User: The target is cysteine-rich DPF motif domain-containing protein 1 from Cicadellinae, and the binder is a nanobody. Both chains are numbered sequentially, so the numbers are not those of an antibody scheme.
Target sequence: MSEKSSAEVETRPEFQCTVCGLSEIYDYKGKQPPFSKLINLANECYIMKDPFSPPKRGQFLVLGSDCVLCRKPFCQGADCSFYYIDFYCLQCALKNIGLFPSQLHEILCKRKK
Starting nanobody: DVQLVESGGGSVQAGGSLRLSCAASGRISDLDDAAWFRQAPGKEREFVVAIKLSDGSASYADSVKGRFTISVDNAKDTVYLQMNSLKPEDTAVYYCAARRWDYRYFRYTYYWGLGTQVTVSS

Modelled complex:
């Protein structure tokens, strides 16, 4: 539940997963959410404030990231994402399976189903 | 999936007490967190308190700390809000909320009650 309303028509604070279609308004995109003291993320992520966080606590939820190959947003769901050093959307991971060690190929192929 | 039903609202004079109940349709032990929110007329919904169901740790908004207490009865699958030393500023519709972590989608599923009115008169 976001209390922010955009007055600017060009601004689109909406995250939409290109794999499953999950759509949410996000509060921050980056590696260091300004409302959390603890986190320096390895990759830029789409972040929303945690509605169950007390106002001063600054807790947050990660919605997803941009794929390192196609640069499109995707969520953390098991059917949408694959992590190996960087974050990949599942489609790009499958298309580029040769980038990964052969030990991971069986895992990737099972997740397609 | 899970339905939350609040009860216990009503009218009370300033300085009085009320206890709100939030009954869950399923096992409350299957949820991760529960919370109370409130919304006064013309204002945005605001956080009142949240509790982690795994260990009972609770976090209160500054405006209610020391006056309100959240508790859980796992046997009755019910969350309570004990409200003491009530002030006219506490007048609002109170909403019970809960959430469960969805391991498939790596996000929370949220459940909201319909609310119960609390009116505190001076």
Every structure and every effect on binding discussed here is computed by a structure prediction model; none is measured. The first step is R99Y, in CDR3 of the nanobody. What happens?

Model: Predicted affinity falls sharply, so the starting design remains the incumbent. In that design, the binder's R99 forms a salt bridge with the target's D50 and lies against the target's F52. With Y99, the prediction gives no reliable placement, so there are no new contacts to read. A likely reason is charge: tyrosine is aromatic and could suit F52, but it cannot pair with an acid as arginine does.

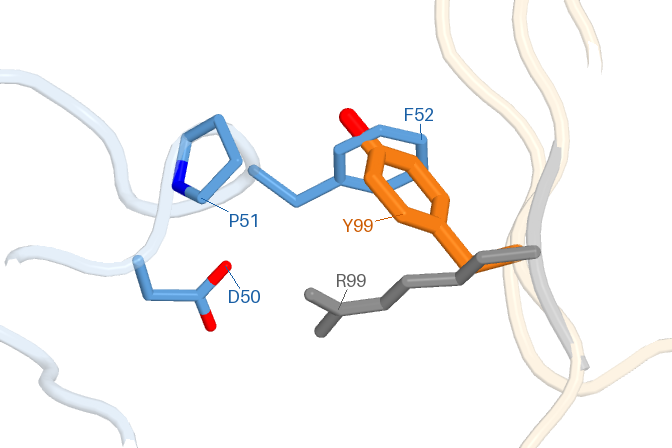
Close-up of R99Y laid onto the earlier design's pose, with the old side chain gray, the new one orange and the target's D50, P51 and F52 blue. Each close-up shows one of several predicted models, with close polar atoms joined by dashes; some don't hold up in repeat predictions, and the text doesn't count them.

User: The next step pairs two changes, L53I in CDR2 and F106R in CDR3. How does the pair do?

Model: It raises predicted affinity, and the design with I53 and R106 becomes the incumbent. Position 53 has no steady contact with the target before or after. At 106, the phenylalanine rests on the target's Q76. The arginine still covers Q76, extends over G77 and A78, and adds a side-chain H-bond to the backbone of Q76. It also sits near the target's R111, a like charge that should count against it. The new polar contact probably outweighs that cost, but the changes came together, so the credit cannot yet be assigned.

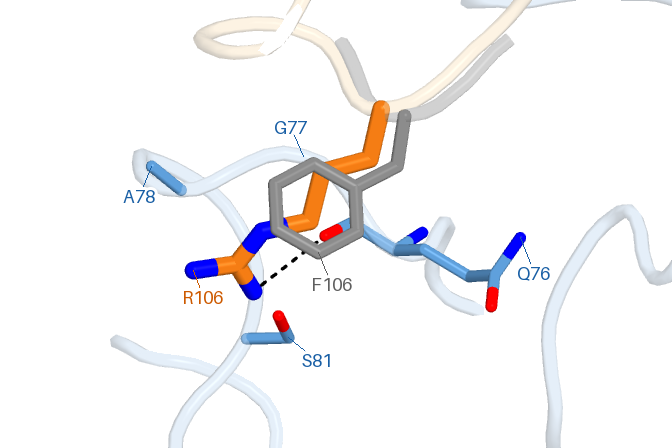
Close-up of F106R, with the target's Q76, G77, A78 and S81.

User: Now Y110V, late in CDR3, on top of that incumbent. Better or worse?

Model: Better: predicted affinity increases, and V110 is carried forward. Y110 touches the target's P51 and F52, whereas V110 keeps only the F52 contact. The contact list gets shorter, so it does not explain the gain. One possibility is that a small nonpolar side chain fits beside F52 with less crowding than a bulky tyrosine.

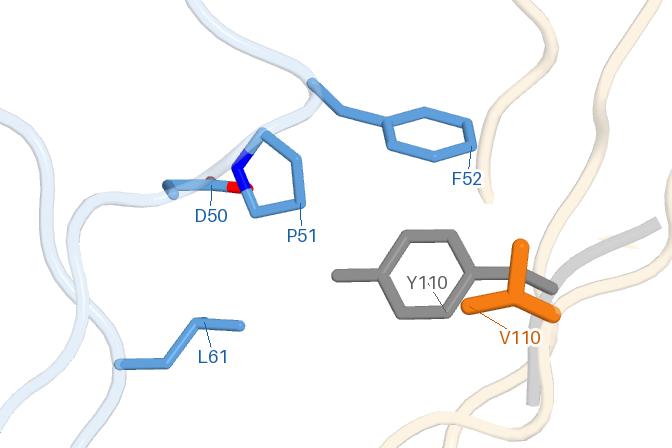
Close-up of Y110V, with the target's D50, P51, F52 and L61.

User: Next is A50L, a larger nonpolar residue in CDR2. What does it do to the incumbent?

Model: There is a large drop in predicted affinity, and A50 stays. Both A50 and L50 contact the target's F52, but with leucine the whole pose shifts. The binder's F37 and F47 let go of F52, and F47 also loses S53. In exchange, the binder's Y105 reaches the target's L22 and C75, and R107 forms a salt bridge with the target's E24. The added bulk may be what pushes the binder out of its original position, and the new contacts do not make up for it.

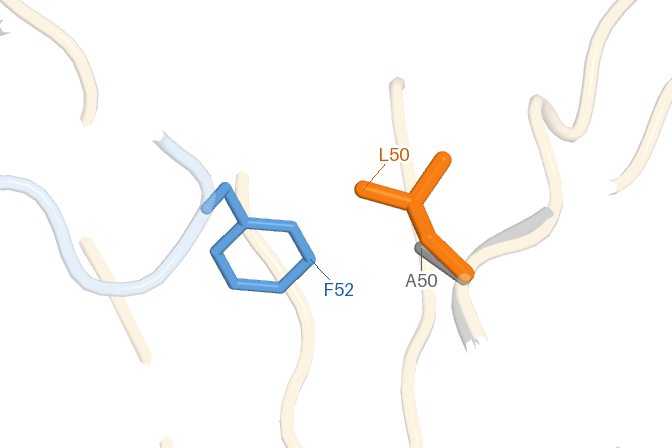
Close-up of A50L, with the old binder laid onto the new pose and the target's F52 shown.

User: D33Q in CDR1 swaps an acid for a neutral side chain of similar character. What is the result?

Model: Predicted affinity decreases greatly, and the incumbent keeps D33. The residue itself still lies against F52 after the change. The losses are elsewhere, and they match those of the previous step: the pose shifts, F37 and F47 leave F52, F47 leaves S53, and Y105 and R107 pick up the same substitute contacts. The clearest chemical difference is the lost negative charge, which may help hold the original pose, although no listed contact shows how.

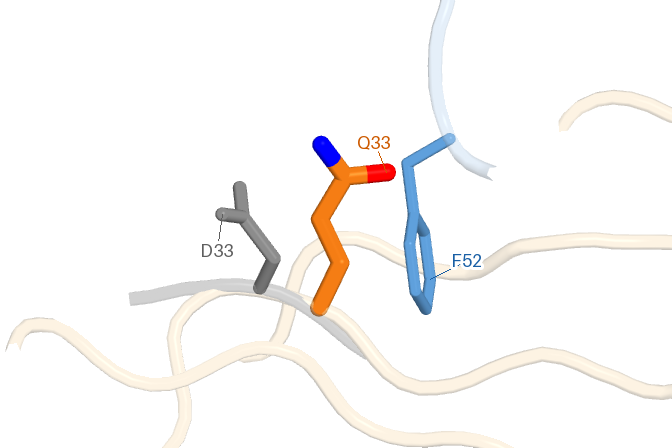
Close-up of D33Q, with the target's F52.

User: Two changes again: S59L, at the end of CDR2, and R106S in CDR3. Where does predicted affinity go?

Model: Down, by a plain margin, so neither change is kept. S59 rests on the target's P54, and L59 covers both P54 and R57, which is a small gain in contact. At 106, serine still touches Q76 but loses the H-bond to its backbone. Serine is much shorter than arginine, and that lost bond is the likelier source of the fall. Still, the two changes are not separated here.

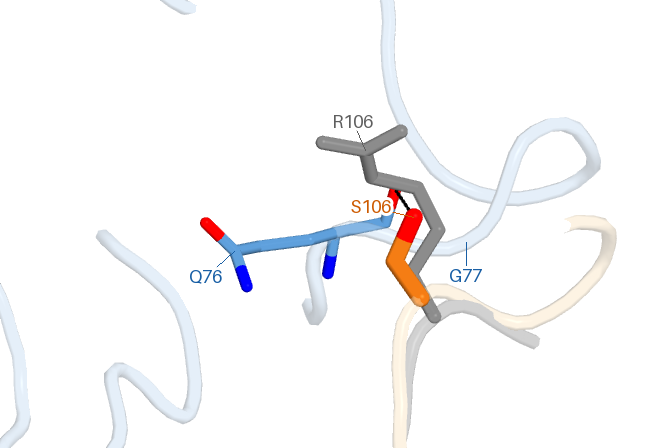
Close-up of R106S, with the target's Q76 and G77.

User: Then S59R together with R107I, the second of them in CDR3. How does this pair fare?

Model: Poorly: predicted affinity falls by a large amount, and the incumbent is unchanged. Before the step, S59 sits on P54 and R107 lies against the target's L22. Afterwards no dependable pose emerges, so neither new residue has contacts to compare. One plausible problem is that R59 brings a positive charge to a part of the target that already holds K56 and R57. Isoleucine at 107 could be at fault instead, and nothing here tells them apart.

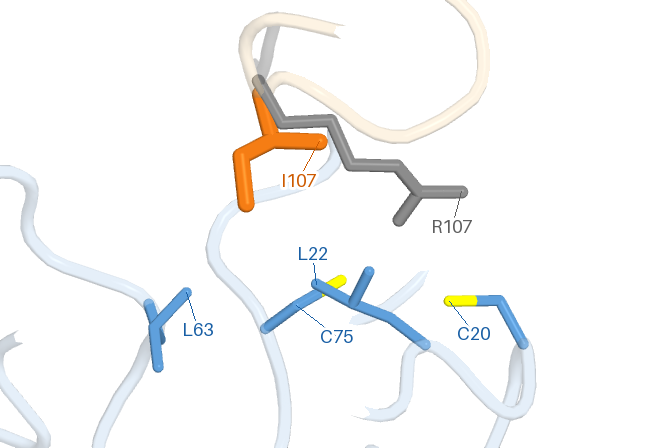
Close-up of R107I laid onto the earlier design's pose, with the target's C20, L22, L63 and C75.

User: A34M in CDR1 replaces a small side chain with a long, flexible one. What follows?

Model: A steep fall in predicted affinity follows, and A34 remains. Position 34 makes only marginal contact with F52, with either residue. The one listed loss is at the binder's F47, which no longer touches the target's S53. That seems too little to account for so large a drop. Methionine's extra size may disturb the binder's own packing, but the contacts do not settle it.

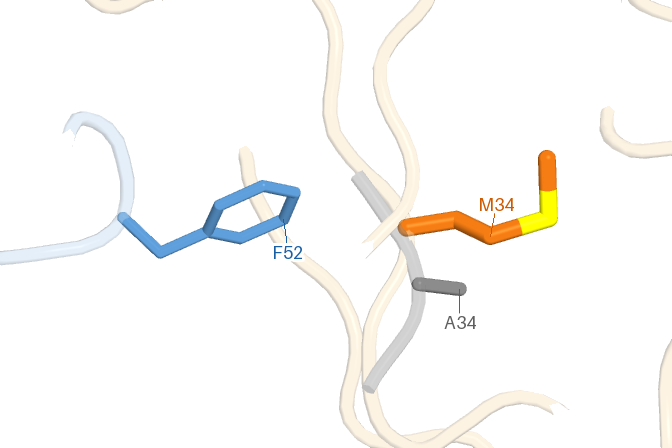
Close-up of A34M, with the target's F52.

User: R106F puts phenylalanine back at 106, with the rest of the incumbent untouched. What changes?

Model: Predicted affinity falls, again by a plain margin, and R106 stays. F106 still lies against Q76, but the H-bond to that residue's backbone is gone. Phenylalanine has no polar group to replace it. This step also clarifies the earlier pair: with I53 in place, arginine at 106 is predicted to be better than phenylalanine, so R106 does contribute. Whether I53 adds anything remains open.

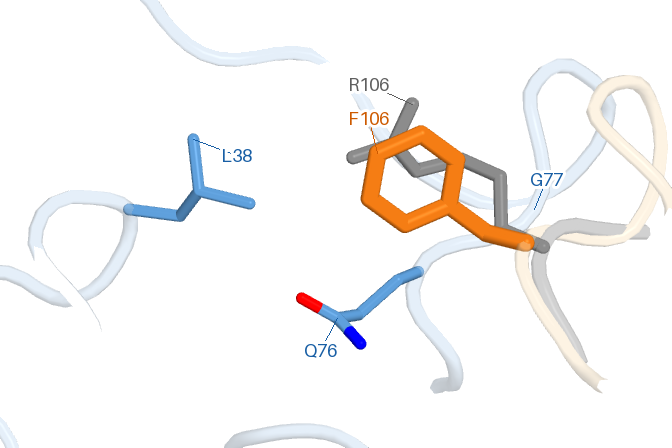
Close-up of R106F, with the target's L38, Q76 and G77.

User: Next door in CDR3, Y105K trades an aromatic ring for a charged, flexible chain. Does that help or hurt?

Model: It helps. Predicted affinity rises, and K105 joins the incumbent. Y105 only grazes the target's Q76 and G77, while K105 has a backbone-to-backbone H-bond with G77. Because the backbone makes that bond, lysine's side chain can only be helping indirectly. Perhaps it lets the loop settle more easily than a bulky ring does.

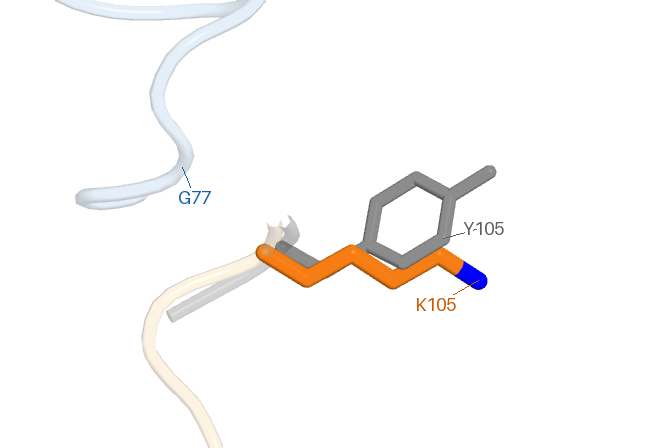
Close-up of Y105K, with the target's G77.

User: Back to position 99, this time with R99G, which removes the side chain altogether. What does the prediction say?

Model: It says predicted affinity drops heavily, so R99 is retained. The salt bridge with D50 disappears, and G99 has only a trace of contact with F52. The pose shifts too: F37 and F47 come away from F52, and the binder's R104 loses its backbone H-bond with the target's A78. K105 bonds to A78 through its backbone instead, R107 moves onto C75 and Y108 onto F52. Glycine and tyrosine both lack the positive charge that pairs with D50, and both fail badly at this position.

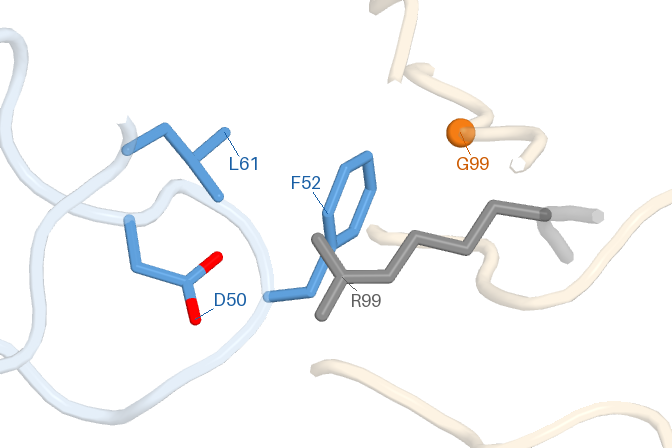
Close-up of R99G, with the target's D50, F52 and L61.

User: Now a pair, A34S in CDR1 and A97R in CDR3. What is the outcome?

Model: Predicted affinity is far lower, and both alanines stay. A97 lies against F52 in the incumbent, while A34 hardly meets it. With both changes made, the prediction no longer yields a trustworthy pose. A97R is the more drastic swap, since it places a long, charged side chain where a small nonpolar one meets an aromatic ring. That makes it the likelier cause, though this step alone cannot prove it.

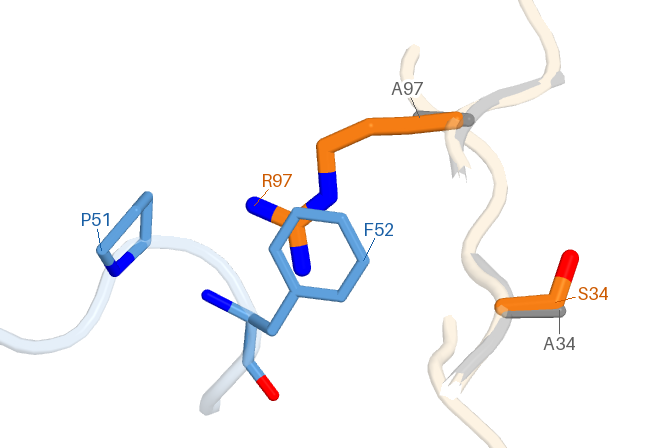
Close-up of A97R and A34S laid onto the earlier design's pose, with the target's P51 and F52.

User: D33E in CDR1 and R104I in CDR3 come next, also together. Which way does predicted affinity move?

Model: It hardly moves, and the incumbent stands. E33 keeps the contact with F52, although the binder's A50 loses its own. I104 keeps the backbone H-bond with A78 but gives up the salt bridge that R104 has with the target's D79. Glutamate preserves the negative charge that D33Q removed, which may be why this change at 33 is tolerated. The D79 salt bridge appears to matter little, unless one change is masking the effect of the other.

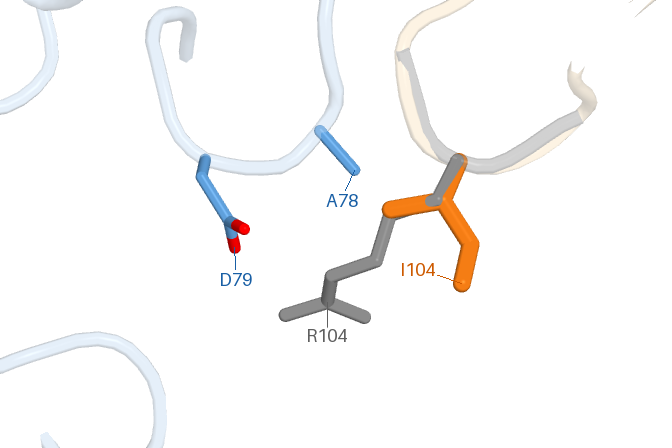
Close-up of R104I, with the target's A78 and D79.

User: What about A34S on its own?

Model: Predicted affinity stays level, so the incumbent is kept. S34 has the same marginal contact with F52 as A34. Serine is nearly as small as alanine, which fits the idea that position 34 accepts small residues but not methionine. The result also strengthens the case against A97R in the earlier pair, because A34S alone does no harm.

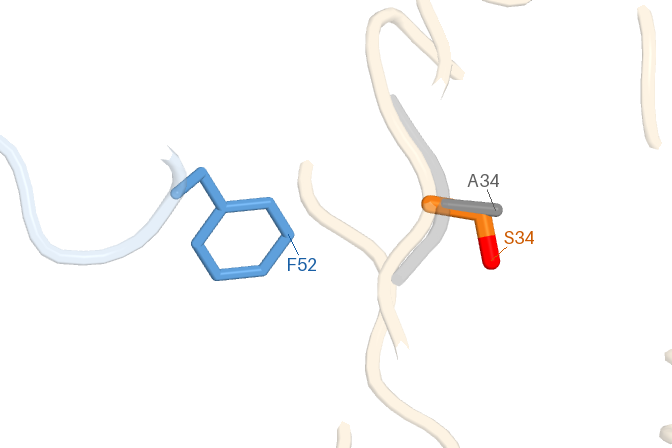
Close-up of A34S, with the target's F52.

User: A50L returns, now in an incumbent that carries K105 instead of Y105. Same result as before?

Model: No. This time predicted affinity is essentially unchanged, though that is not enough to replace the incumbent. L50 lies against F52, D33 loses its contact there, and no wholesale shift of the pose appears. In the earlier attempt, the shifted pose had Y105 against the nonpolar L22 and the cysteine C75. Lysine is less suited to such a spot, which may make that alternative pose less attractive. The same change can thus have a different effect in a different background.

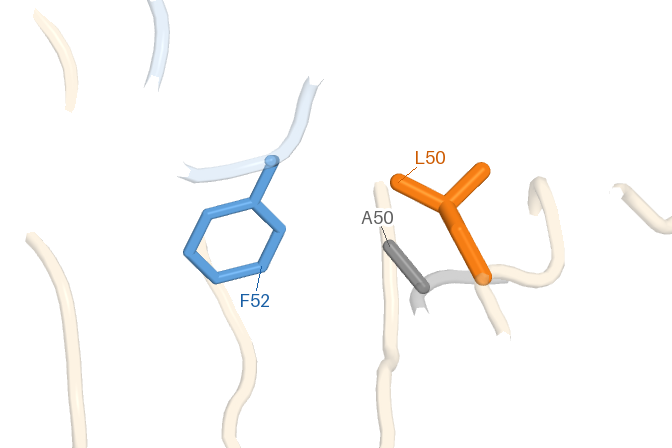
Close-up of A50L, with the target's F52.

User: K105R keeps the positive charge at 105 but changes its shape. Any effect?

Model: None worth noting: predicted affinity holds steady and K105 stays. R105 has the same backbone H-bond with G77. Since the side chain does not make that bond, it is reasonable that two long, positively charged residues perform alike.

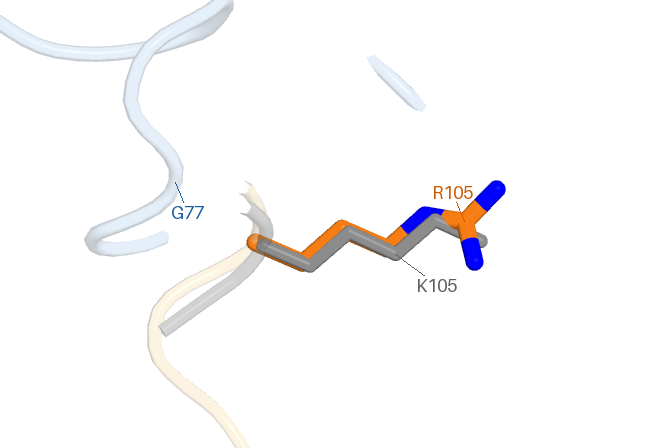
Close-up of K105R, with the target's G77.

User: D33W sets a large aromatic residue in CDR1, at a position that meets F52. How does it turn out?

Model: Predicted affinity plunges, and D33 is kept. An aromatic partner for F52 might look attractive, but no credible pose comes out, so the contacts cannot be compared. Tryptophan is much larger than aspartate and has no negative charge. Glutamine, also uncharged, fails here too, while glutamate is tolerated in its pair, so charge is the simplest common thread. Size may add to the trouble.

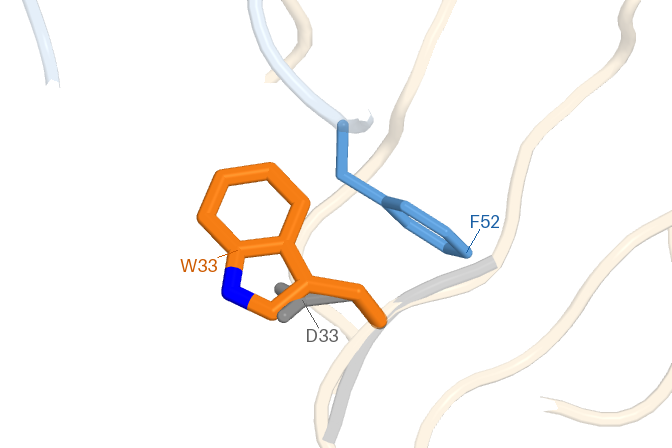
Close-up of D33W laid onto the earlier design's pose, with the target's F52.

User: A35K in CDR1 and R106S in CDR3 are made together. What happens to the incumbent's predicted affinity?

Model: It falls drastically, and neither change is carried forward. A35 lies against F52. R106 has its H-bond to the backbone of Q76 and covers Q76 and A78, with the target's R111 nearby. After the step, the pose cannot be relied on. R106S also featured in a milder loss, where the binder kept its place, so A35K probably does most of the damage here by putting a charge where a small nonpolar residue meets F52. No step tests it alone.

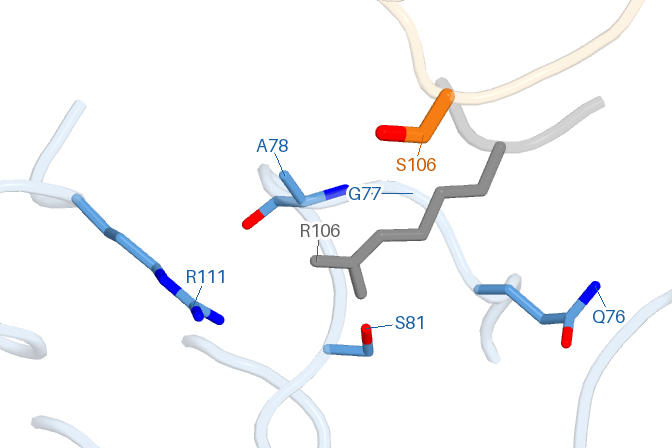
Close-up of R106S laid onto the earlier design's pose, with the target's Q76, G77, A78, S81 and R111.

User: And L31F, also in CDR1?

Model: Predicted affinity shows no real change, and L31 stays. Neither leucine nor phenylalanine has a steady contact with the target at this position, so a neutral result is unsurprising.

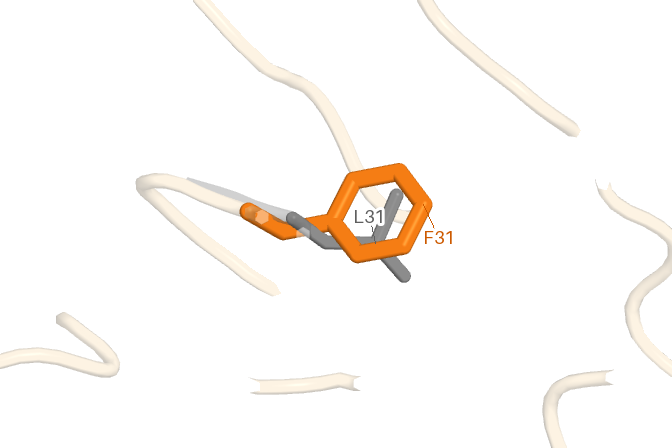
Close-up of L31F, where no target residue is close enough to be drawn.

User: Which design is the best overall, then?

Model: It is the incumbent set by Y105K, which differs from the start by L53I, F106R, Y110V and Y105K. Its predicted affinity is far higher than that of the starting design.
Best design: DVQLVESGGGSVQAGGSLRLSCAASGRISDLDDAAWFRQAPGKEREFVVAIKISDGSASYADSVKGRFTISVDNAKDTVYLQMNSLKPEDTAVYYCAARRWDYRKRRYTVYWGLGTQVTVSS

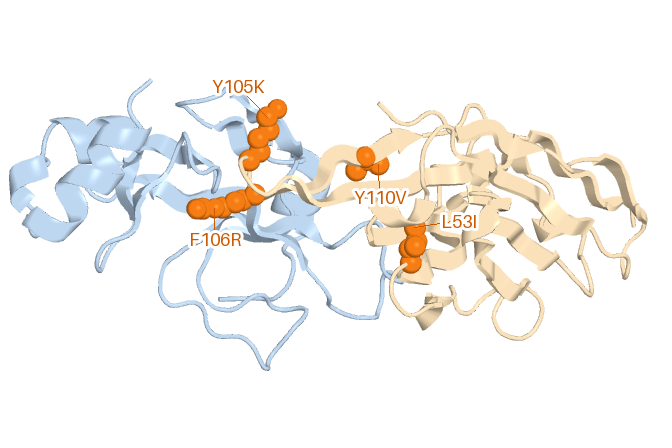
The whole final complex, with the target pale blue, the binder pale orange and the side chains that differ from the start shown as orange spheres.

User: What does this target want from a binder?

Model: Above all, the predictions favor a close fit around the target's F52. In the best design, D33, A35, F37, F47, A50, A97, R99 and V110 all touch it. Small nonpolar residues suit 35 and 97; the pairs that put lysine or arginine there fail badly, though neither change is tested alone. Position 34 should stay small, since serine is tolerated and methionine is not. At 110, valine is favored over tyrosine. Leucine at 50 is harmful with Y105 but neutral with K105, so alanine is the safer choice.

Charge matters at two positions beside F52. R99 pairs with D50, and neither tyrosine nor glycine can replace it. Position 33 seems to need an acid: glutamine and tryptophan fail, while glutamate is tolerated alongside R104I.

Along the stretch from Q76 to A78, the predictions favor arginine at 106, where its side chain can H-bond to the backbone of Q76. Phenylalanine is worse there, and serine appears in two losing pairs. A long, positively charged residue suits 105, whether lysine or arginine. The salt bridge from R104 to D79 looks dispensable, with the doubt that comes from a paired test.

Near P54 and R57, it is prudent to keep S59 and avoid adding positive charge. Leucine there brings no demonstrated benefit, and the arginine result is clouded by R107I. R107 against L22 is therefore also worth keeping. The contacts of F37 and F47 with F52, of D62 with K56 and of Y108 with L61 are part of the predicted interface, but no step changes those binder residues, so their importance is still an open question. Positions 31 and 53 lack steady contact with the target; L31F is neutral, and the separate effect of L53I is unknown.